The target is a bacterial type II toxin-antitoxin system toxin of the RelE/ParE family.

Target sequence: MSLPVRTTRESDEQIRQIDDWWRTNRPTAPDLFLHELTTAFEIIGDAPYIGRAYRRSPIPATRRFLLAACRYHVYYVPQTSDVIVLAVWHARRGAGPPLRVS

Starting nanobody, numbered sequentially along the chain: QVQLQESGGGLVQPGGSLRLSCAASGSIEGVLASGWYRQTPGNQRELVATILSNGQRYYADSLKGRFTISRENAENTVYLQMNSLKPEDTAIYYCKYSFDRGYLDVDRYWGQGTQVTVSS

Backbone model:
């Protein structure tokens, strides 16, 4: 059974900013980020535990999935009836995304 | 519209092999993922193996090493090679294709299912 994958306001804004950046700065493959993200949402919905545990999160059960070509991670939490995407963050950027307890 | 044609199931003895295939036709641009799921009576459908549009492959942990997924891109066909079959592999196997329709929109199609029976 596939779980619906939902974003937060924060992760949705991150997605939009990354997509805008990608289209501007990678014009030979402008759809790559969004295509990889769409693929990740599909597999995460089908197999919510496929990502690796991310223990630096203050939010329990946070997992991380790599978008292999564009090199972003999707940070998410599987729940009983859905999956919540907390952040999308470049794999090589600093200390990772600012995850917070809601 | 997408049509899926599944084949390759059947009855096999323990230790035997089967190869499942699933060909997609119709509006097949934008494949995100294609793969195989299985279901036993009284249980939810579970992932067996999937191959992503970038070629990455994922397998259920308990099945890795016995099953191999592959895809022929020119024919838009996904295959599941199942070796060393055990009675617990008995199930209905479904292929699934997912298609990118832009801006996080996805179309999903399931095959009708093919019975795999590994008898005693």
């Amino acid at each position: 059974m596939s779980l619906p994958v939902r974003t937060t306001r924060e992760s949705d804004e991150q997605i939009r900013q990354i997509d805008d950046w990608w289209r501007t700065n990678r014009p030979t493959a402008p759809d790559l980020f969004l295509h990889e993200l769409t693929t990740a949402f599909e597999i995460i919905g089908d197999a919510p535990y496929i990502g690796r545990a991310y223990r630096r999160s203050p939010i329990p059960a946070t997992r991380r999935f790599l978008l292999a070509a564009c090199r972003y991670h999707v940070y998410y939490v599987p729940q009983t009836s859905d999956v919540i995407v907390l952040a999308v963050w470049h794999a090589r950027r600093g200390a990772g995304p600012p995850l917070r307890v809601s | 519209q997408v049509q899926l044609q599944e084949s390759g199931g059947g009855l096999v003895q323990p230790g035997g092999s089967l190869r499942l295939s699933c060909a997609a036709s119709g509006s097949i641009e934008g494949v995100l993922a294609s793969g195989w799921y299985r279901q036993t009576p009284g249980n939810q459908r579970e992932l067996v193996a999937t191959i992503l549009s970038n070629g990455q492959r994922y397998y259920a942990d308990s099945l890795k090493g016995r099953f191999t997924i592959s895809r022929e891109n020119a024919e838009n066909t996904v295959y599941l090679q199942m070796n060393s079959l055990k009675p617990e592999d008995t199930a209905i196997y479904y292929c699934k294709y997912s298609f990118d329709r832009g801006y996080l929109d996805v179309d999903r199609y399931w095959g009708q299912g093919t019975q795999v029976t590994v008898s005693s």

All structures and binding outcomes here come from prediction, and none was measured.

The first mutant combined V31->Q in CDR1 with S53->N and Y58->W in CDR2. V31 had grazed target H35, S53 had hydrogen-bonded to it, and Y58 had rested against target I50 and F65. Affinity was expected to stay about the same, so the starting design remained the incumbent. Q31 and N53 only brushed H35 and W58 kept just I50, losses that were apparently tolerable.

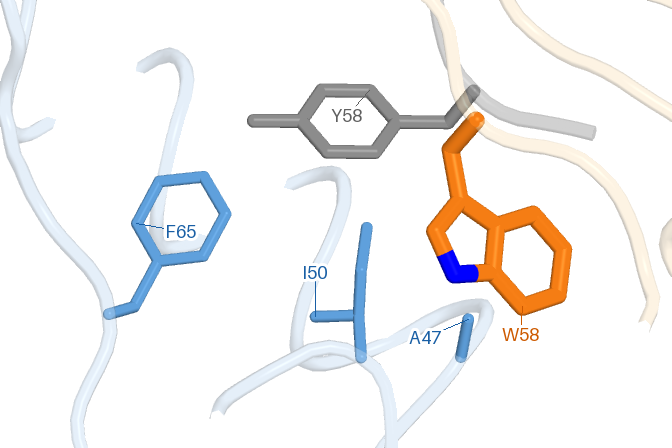
Y58->W near target A47, I50 and F65, with the old side chain gray, the new one orange and target residues blue. Each close-up shows one of several predicted models, with close polar atoms joined by dashes; the text follows the consensus of the predictions, so the two can differ.

D105->G removed a CDR3 carboxylate that had no stable target contact. This was expected to enhance affinity, and the mutant became the incumbent. G105 merely skimmed target T38, and binder N54 lost its hydrogen bond to target E36, so contacts did not explain the gain. Shedding negative charge near an acidic helix, or freeing the loop backbone, may have helped.

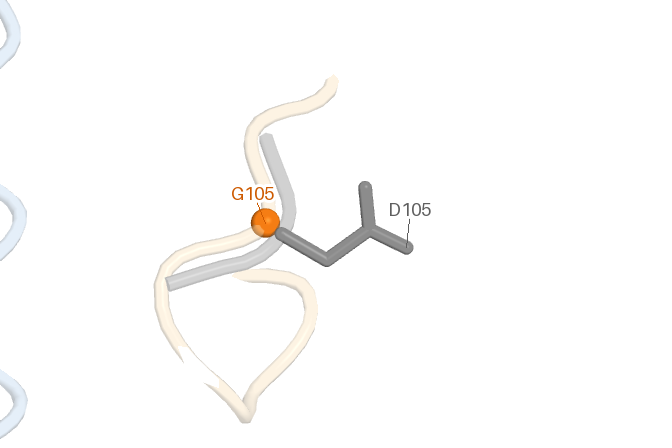
D105->G, with no target residue close enough to draw.

Y58->E put an acid in place of the ring lying against target I50 and F65. Expected affinity hardly moved, and the incumbent stayed. E58 still touched I50, while binder V31 and N54 gained hydrogen bonds to target H35 and E36, perhaps offsetting the lost F65 contact.

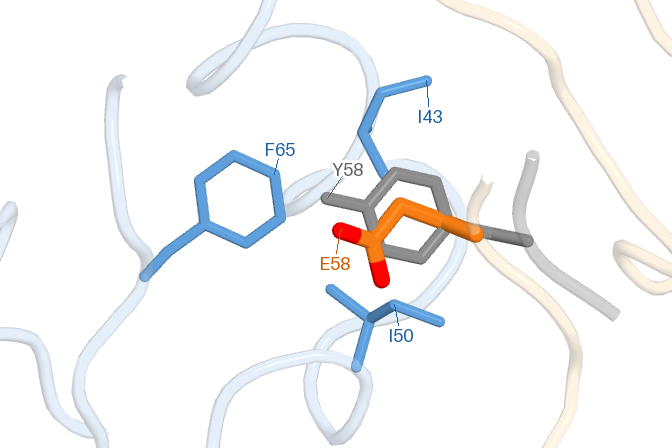
Y58->E beside target I43, I50 and F65.

Next came G30->S in CDR1 with D100->A and L104->I in CDR3. G30 had grazed target H35, D100 had hydrogen-bonded to it, and L104 had nestled among target L34, L37, T38 and F41. Together they were expected to reduce affinity sharply. No reliable bound arrangement emerged, leaving the cause unclear, though isoleucine's earlier branching might suit that hydrophobic patch poorly.

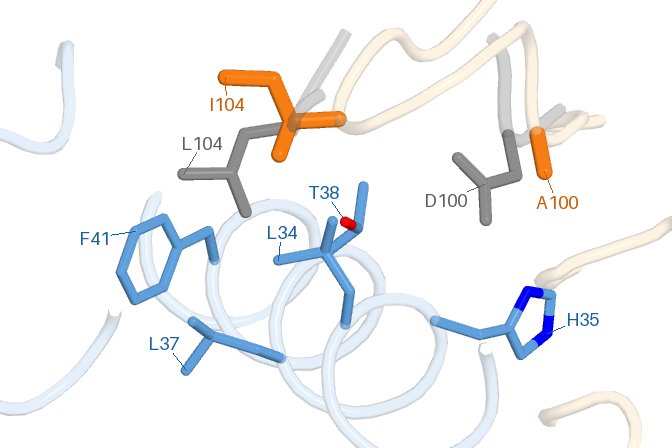
L104->I and D100->A, laid onto the earlier pose, with target L34, H35, L37, T38 and F41.

L32->F, L52->H and Y58->N were tried together. In CDR1, L32 had lain across target H35, T38 and T39; L52 had touched T39, and Y58 target I50 and F65. A large reduction in affinity was expected. F32 traded H35 for target E42, H52 hydrogen-bonded to target D46, and N58 kept only glancing contacts. The new polar bond evidently could not repay the disturbed packing.

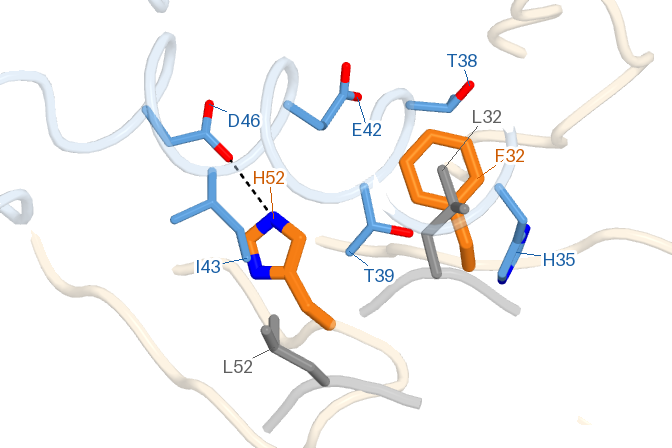
L32->F and L52->H among target H35, T38, T39, E42, I43 and D46.

Another mutant paired L32->F, at the contact with target H35, T38 and T39, with V106->L, where the CDR3 valine had brushed target T38 and E42. It too was expected to reduce affinity greatly, and it had no dependable pose. Extra bulk may have crowded the helix, although neither mutation was tested alone.

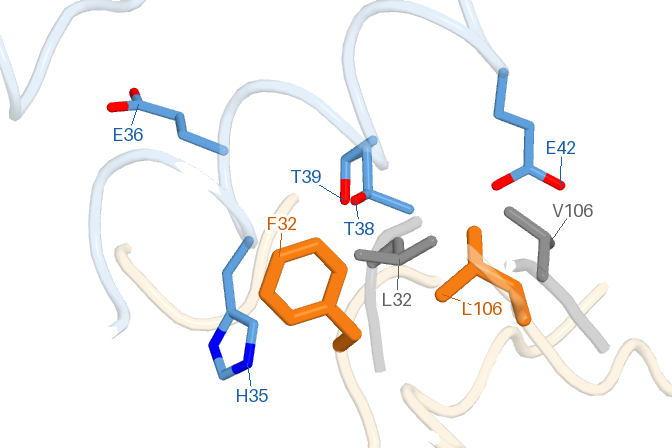
L32->F and V106->L near target H35, E36, T38, T39 and E42.

V31->L and A33->F in CDR1 accompanied D107->T in CDR3. V31 had skimmed target H35, while the other two had no lasting contact. The trio was expected to enhance affinity and took over as incumbent. L31 made a backbone hydrogen bond to H35, F33 settled against target E42 and I43, and T107 stayed clear. Binder V106 now packed on E42 as S98 drew away. Added buried surface and less negative charge were both plausible contributors.

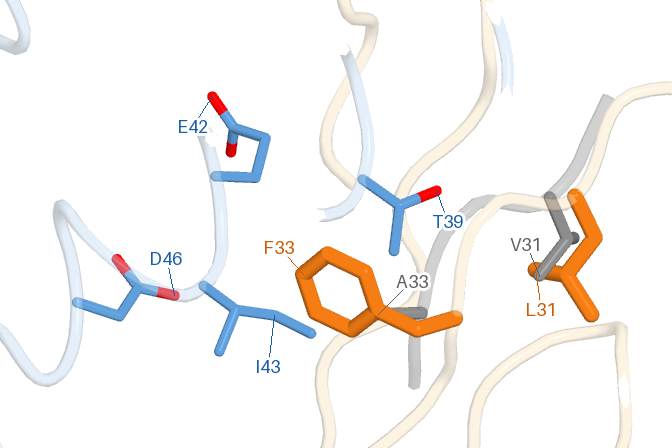
A33->F and V31->L, with target T39, E42, I43 and D46.

L32->E and V106->S made two hydrophobic residues polar; L32 had covered target H35, T38 and T39, and V106 had leaned on target E42. The pair was expected to reduce affinity. S106 still met E42, but E32 lost H35, and partly burying a carboxylate was probably costly.

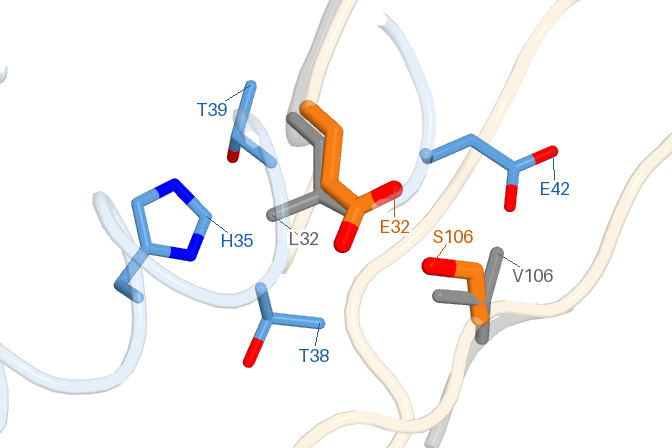
L32->E and V106->S beside target H35, T38, T39 and E42.

K96->R altered the CDR3 lysine that formed salt bridges with target E42 and D46. Reduced affinity was the expectation. Arginine kept the same bridges, so contacts offered no explanation; its broader tip may have fitted less comfortably.

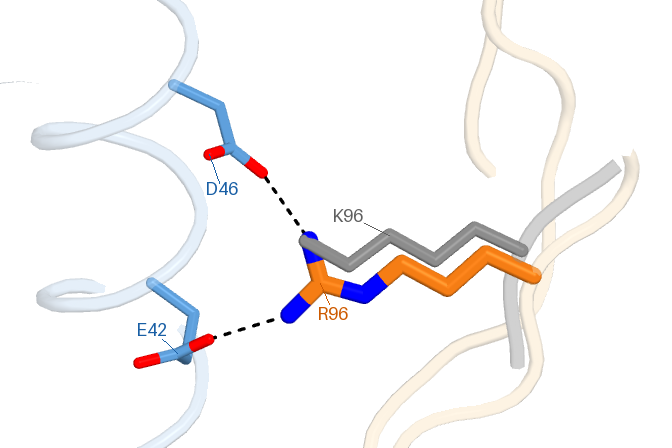
K96->R facing target E42 and D46.

L52->T in CDR2 was combined with S98->A in CDR3. L52 had by now lain against target T39 and I43, and S98 had barely reached target E42. Expected to enhance affinity, this mutant replaced the incumbent. T52 kept T39, A98 made no steady contact, and binder D100 lost its hydrogen bond to target H35. Binder F33 gained T39 and Y58 gained I43, suggesting that smaller side chains let the aromatic rings settle closer.

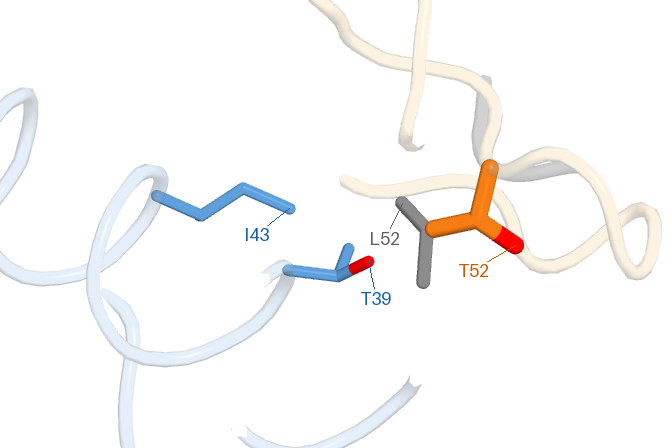
L52->T next to target T39 and I43.

Q56->L changed a CDR2 residue that had grazed target A68, while L104->E replaced the leucine among target L34, L37, T38 and F41. These mutations were expected to reduce affinity. L56 packed against A68, but E104 left the hydrophobic patch, probably the greater effect, since a charge favors water.

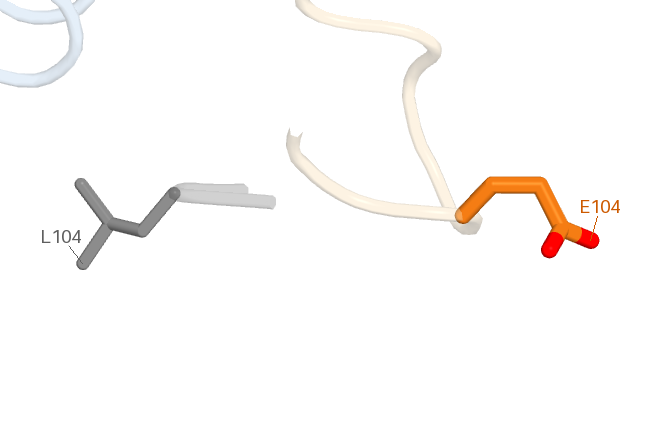
L104->E, with the old binder laid onto the new pose and no target residue near enough to draw.

The next mutant carried L32->H, T52->I and L104->V. L32 had spanned target H35, T38 and T39, T52 had touched T39, and L104 had covered the patch around target F41. Expected affinity fell steeply. I52 retained T39, but H32 held only H35 and V104 lost its contacts. Valine, though hydrophobic, was probably too short.

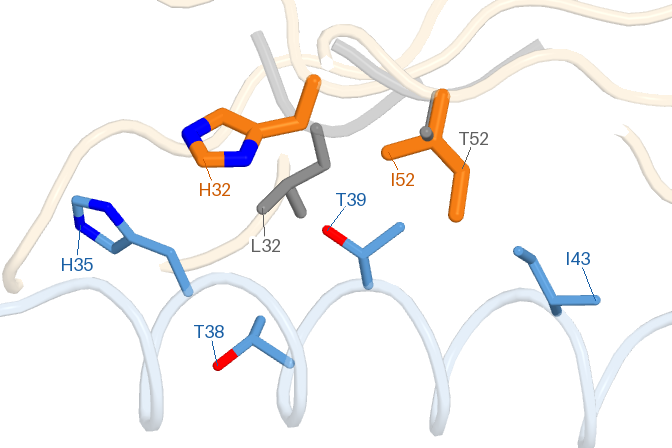
L32->H and T52->I with target H35, T38, T39 and I43.

L32->Y came with Y59->V in CDR2 and Y103->F in CDR3. L32 had lain on target H35, T38 and T39, Y59 had brushed target I50, and Y103 had rested on target L34. The combination was expected to reduce affinity severely. The pose shifted: Y32 kept only T38, V59 and F103 disengaged, and binder L104 lost target L34 and L37. A ring at 32 may again have disrupted the fit.

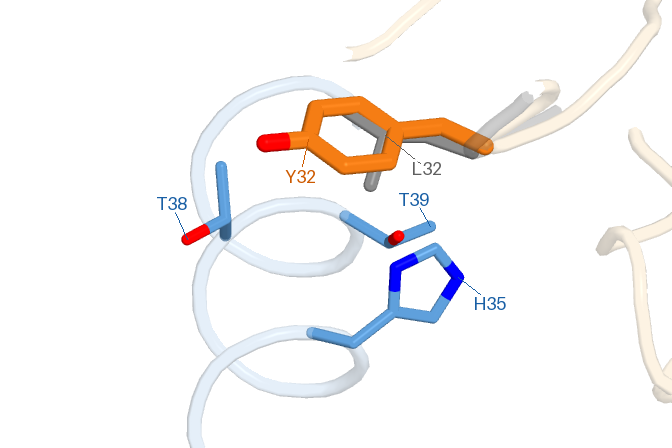
L32->Y against target H35, T38 and T39.

F33->H and Y59->T replaced a ring covering target T39, E42 and I43 and another skimming target I50. Affinity was expected to be essentially unchanged, and the incumbent was retained. T59 still grazed I50. H33 lost T39 but kept the rest and hydrogen-bonded to E42, so a polar ring seemed a fair exchange.

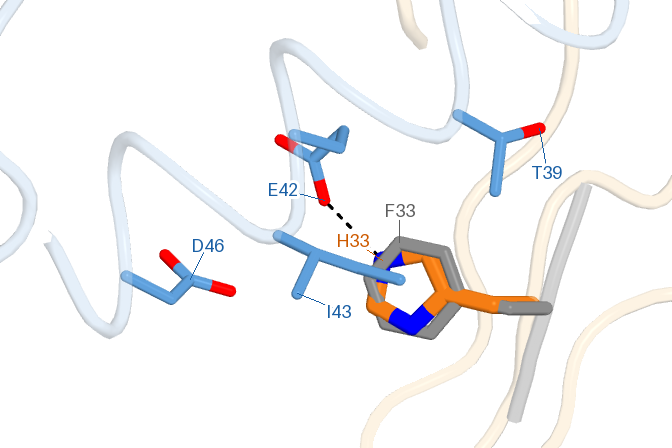
F33->H with target T39, E42, I43 and D46.

L31->G, S53->L and R108->N spanned all three CDRs. L31 now only brushed target H35, S53 hydrogen-bonded to it, and R108 formed a salt bridge with target E42. The mutant was expected to reduce affinity. G31 and L53 lost contact, and N108 offered E42 only a neutral hydrogen bond, probably weaker than the charge pairing.

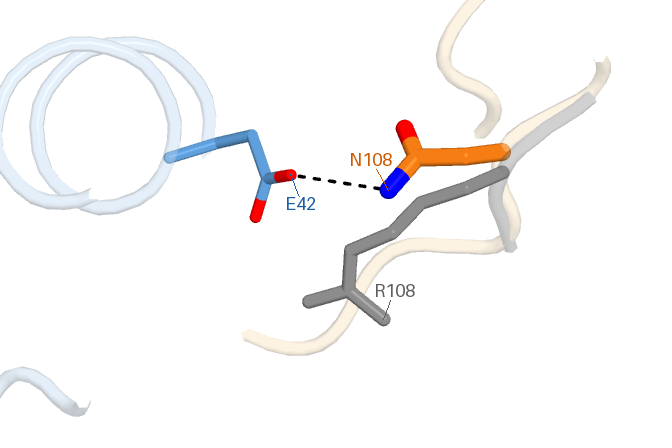
R108->N beside target E42.

F33->V, S53->R and L104->R followed. F33 had covered target T39, E42 and I43, S53 had bonded to target H35, and L104 had occupied the patch around target F41. Here the expected result was reduced affinity. V33 reached only I43, R53 touched H35 without the hydrogen bond, and R104 left the patch. Lost hydrophobic packing was a likely cause.

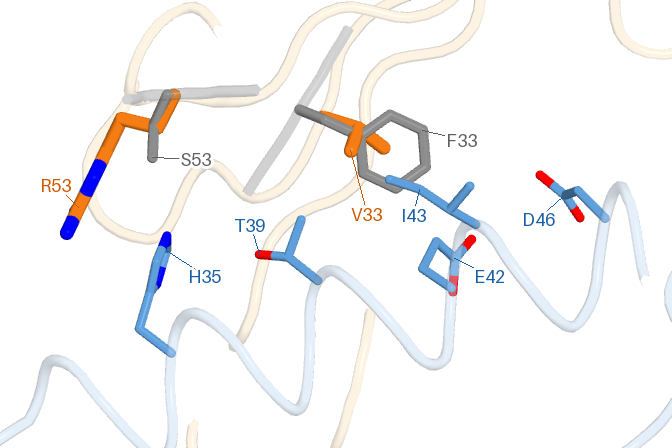
F33->V and S53->R with target H35, T39, E42, I43 and D46.

V106->R placed a positive charge where valine had leaned on target E42. On its own, it was expected to reduce affinity. R106 touched target T38 and formed a salt bridge with E42, but binder K96 lost its own bridge to E42, while L32 and L104 lost target H35 and L34. The arginine seemed to compete with an existing partner and unsettle its neighbors.

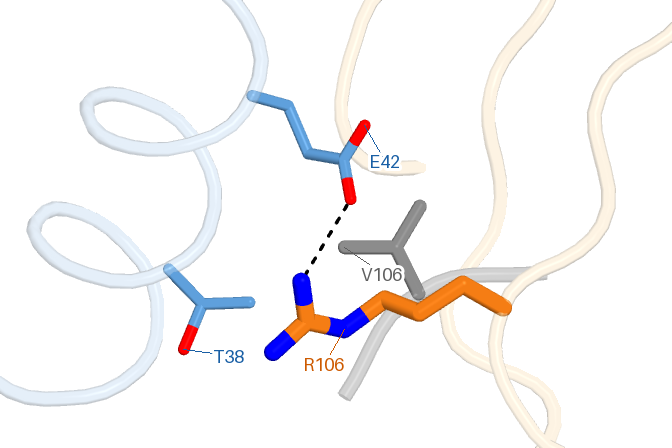
V106->R near target T38 and E42.

The best design carried V31->L, A33->F, L52->T, S98->A, D105->G and D107->T. It had a confidently predicted interface and was expected to enhance affinity greatly over the start.

Final nanobody: QVQLQESGGGLVQPGGSLRLSCAASGSIEGLLFSGWYRQTPGNQRELVATITSNGQRYYADSLKGRFTISRENAENTVYLQMNSLKPEDTAIYYCKYAFDRGYLGVTRYWGQGTQVTVSS

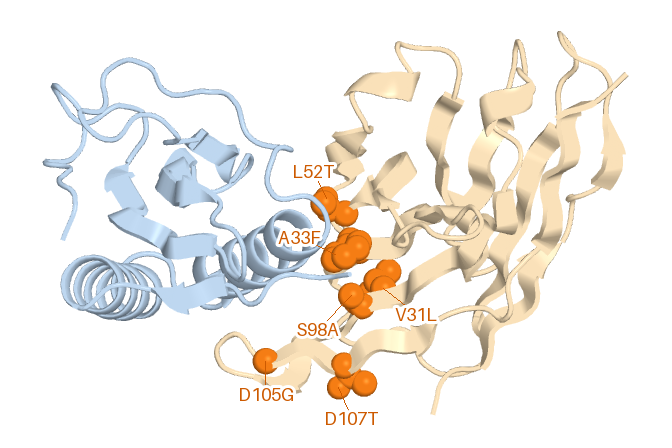
The final complex, with the target pale blue, the binder pale orange and the mutated side chains as orange spheres.

The predictions favored a binder that gripped the target helix from L34 to D46. Leucine suited binder position 32, over target H35, T38 and T39, and position 104, among target L34, L37, T38 and F41. Every mutant replacing either fared worse, though always alongside other mutations. Target E42 and D46 called for lysine at binder 96, with R108 also pairing with E42 and framework Y37 hydrogen-bonding to D46.

Around that core, the favored binder had a ring at 33 over target I43, small residues at 52 and 98, valine at 106, and no acid at 105 or 107. Its S53 and N54 supplied hydrogen bonds to target H35 and E36, while position 58 tolerated some variety. The predictions argued against rings or an acid at 32, shorter or charged residues at 104, and arginine at 96 or 106, even where it made a salt bridge.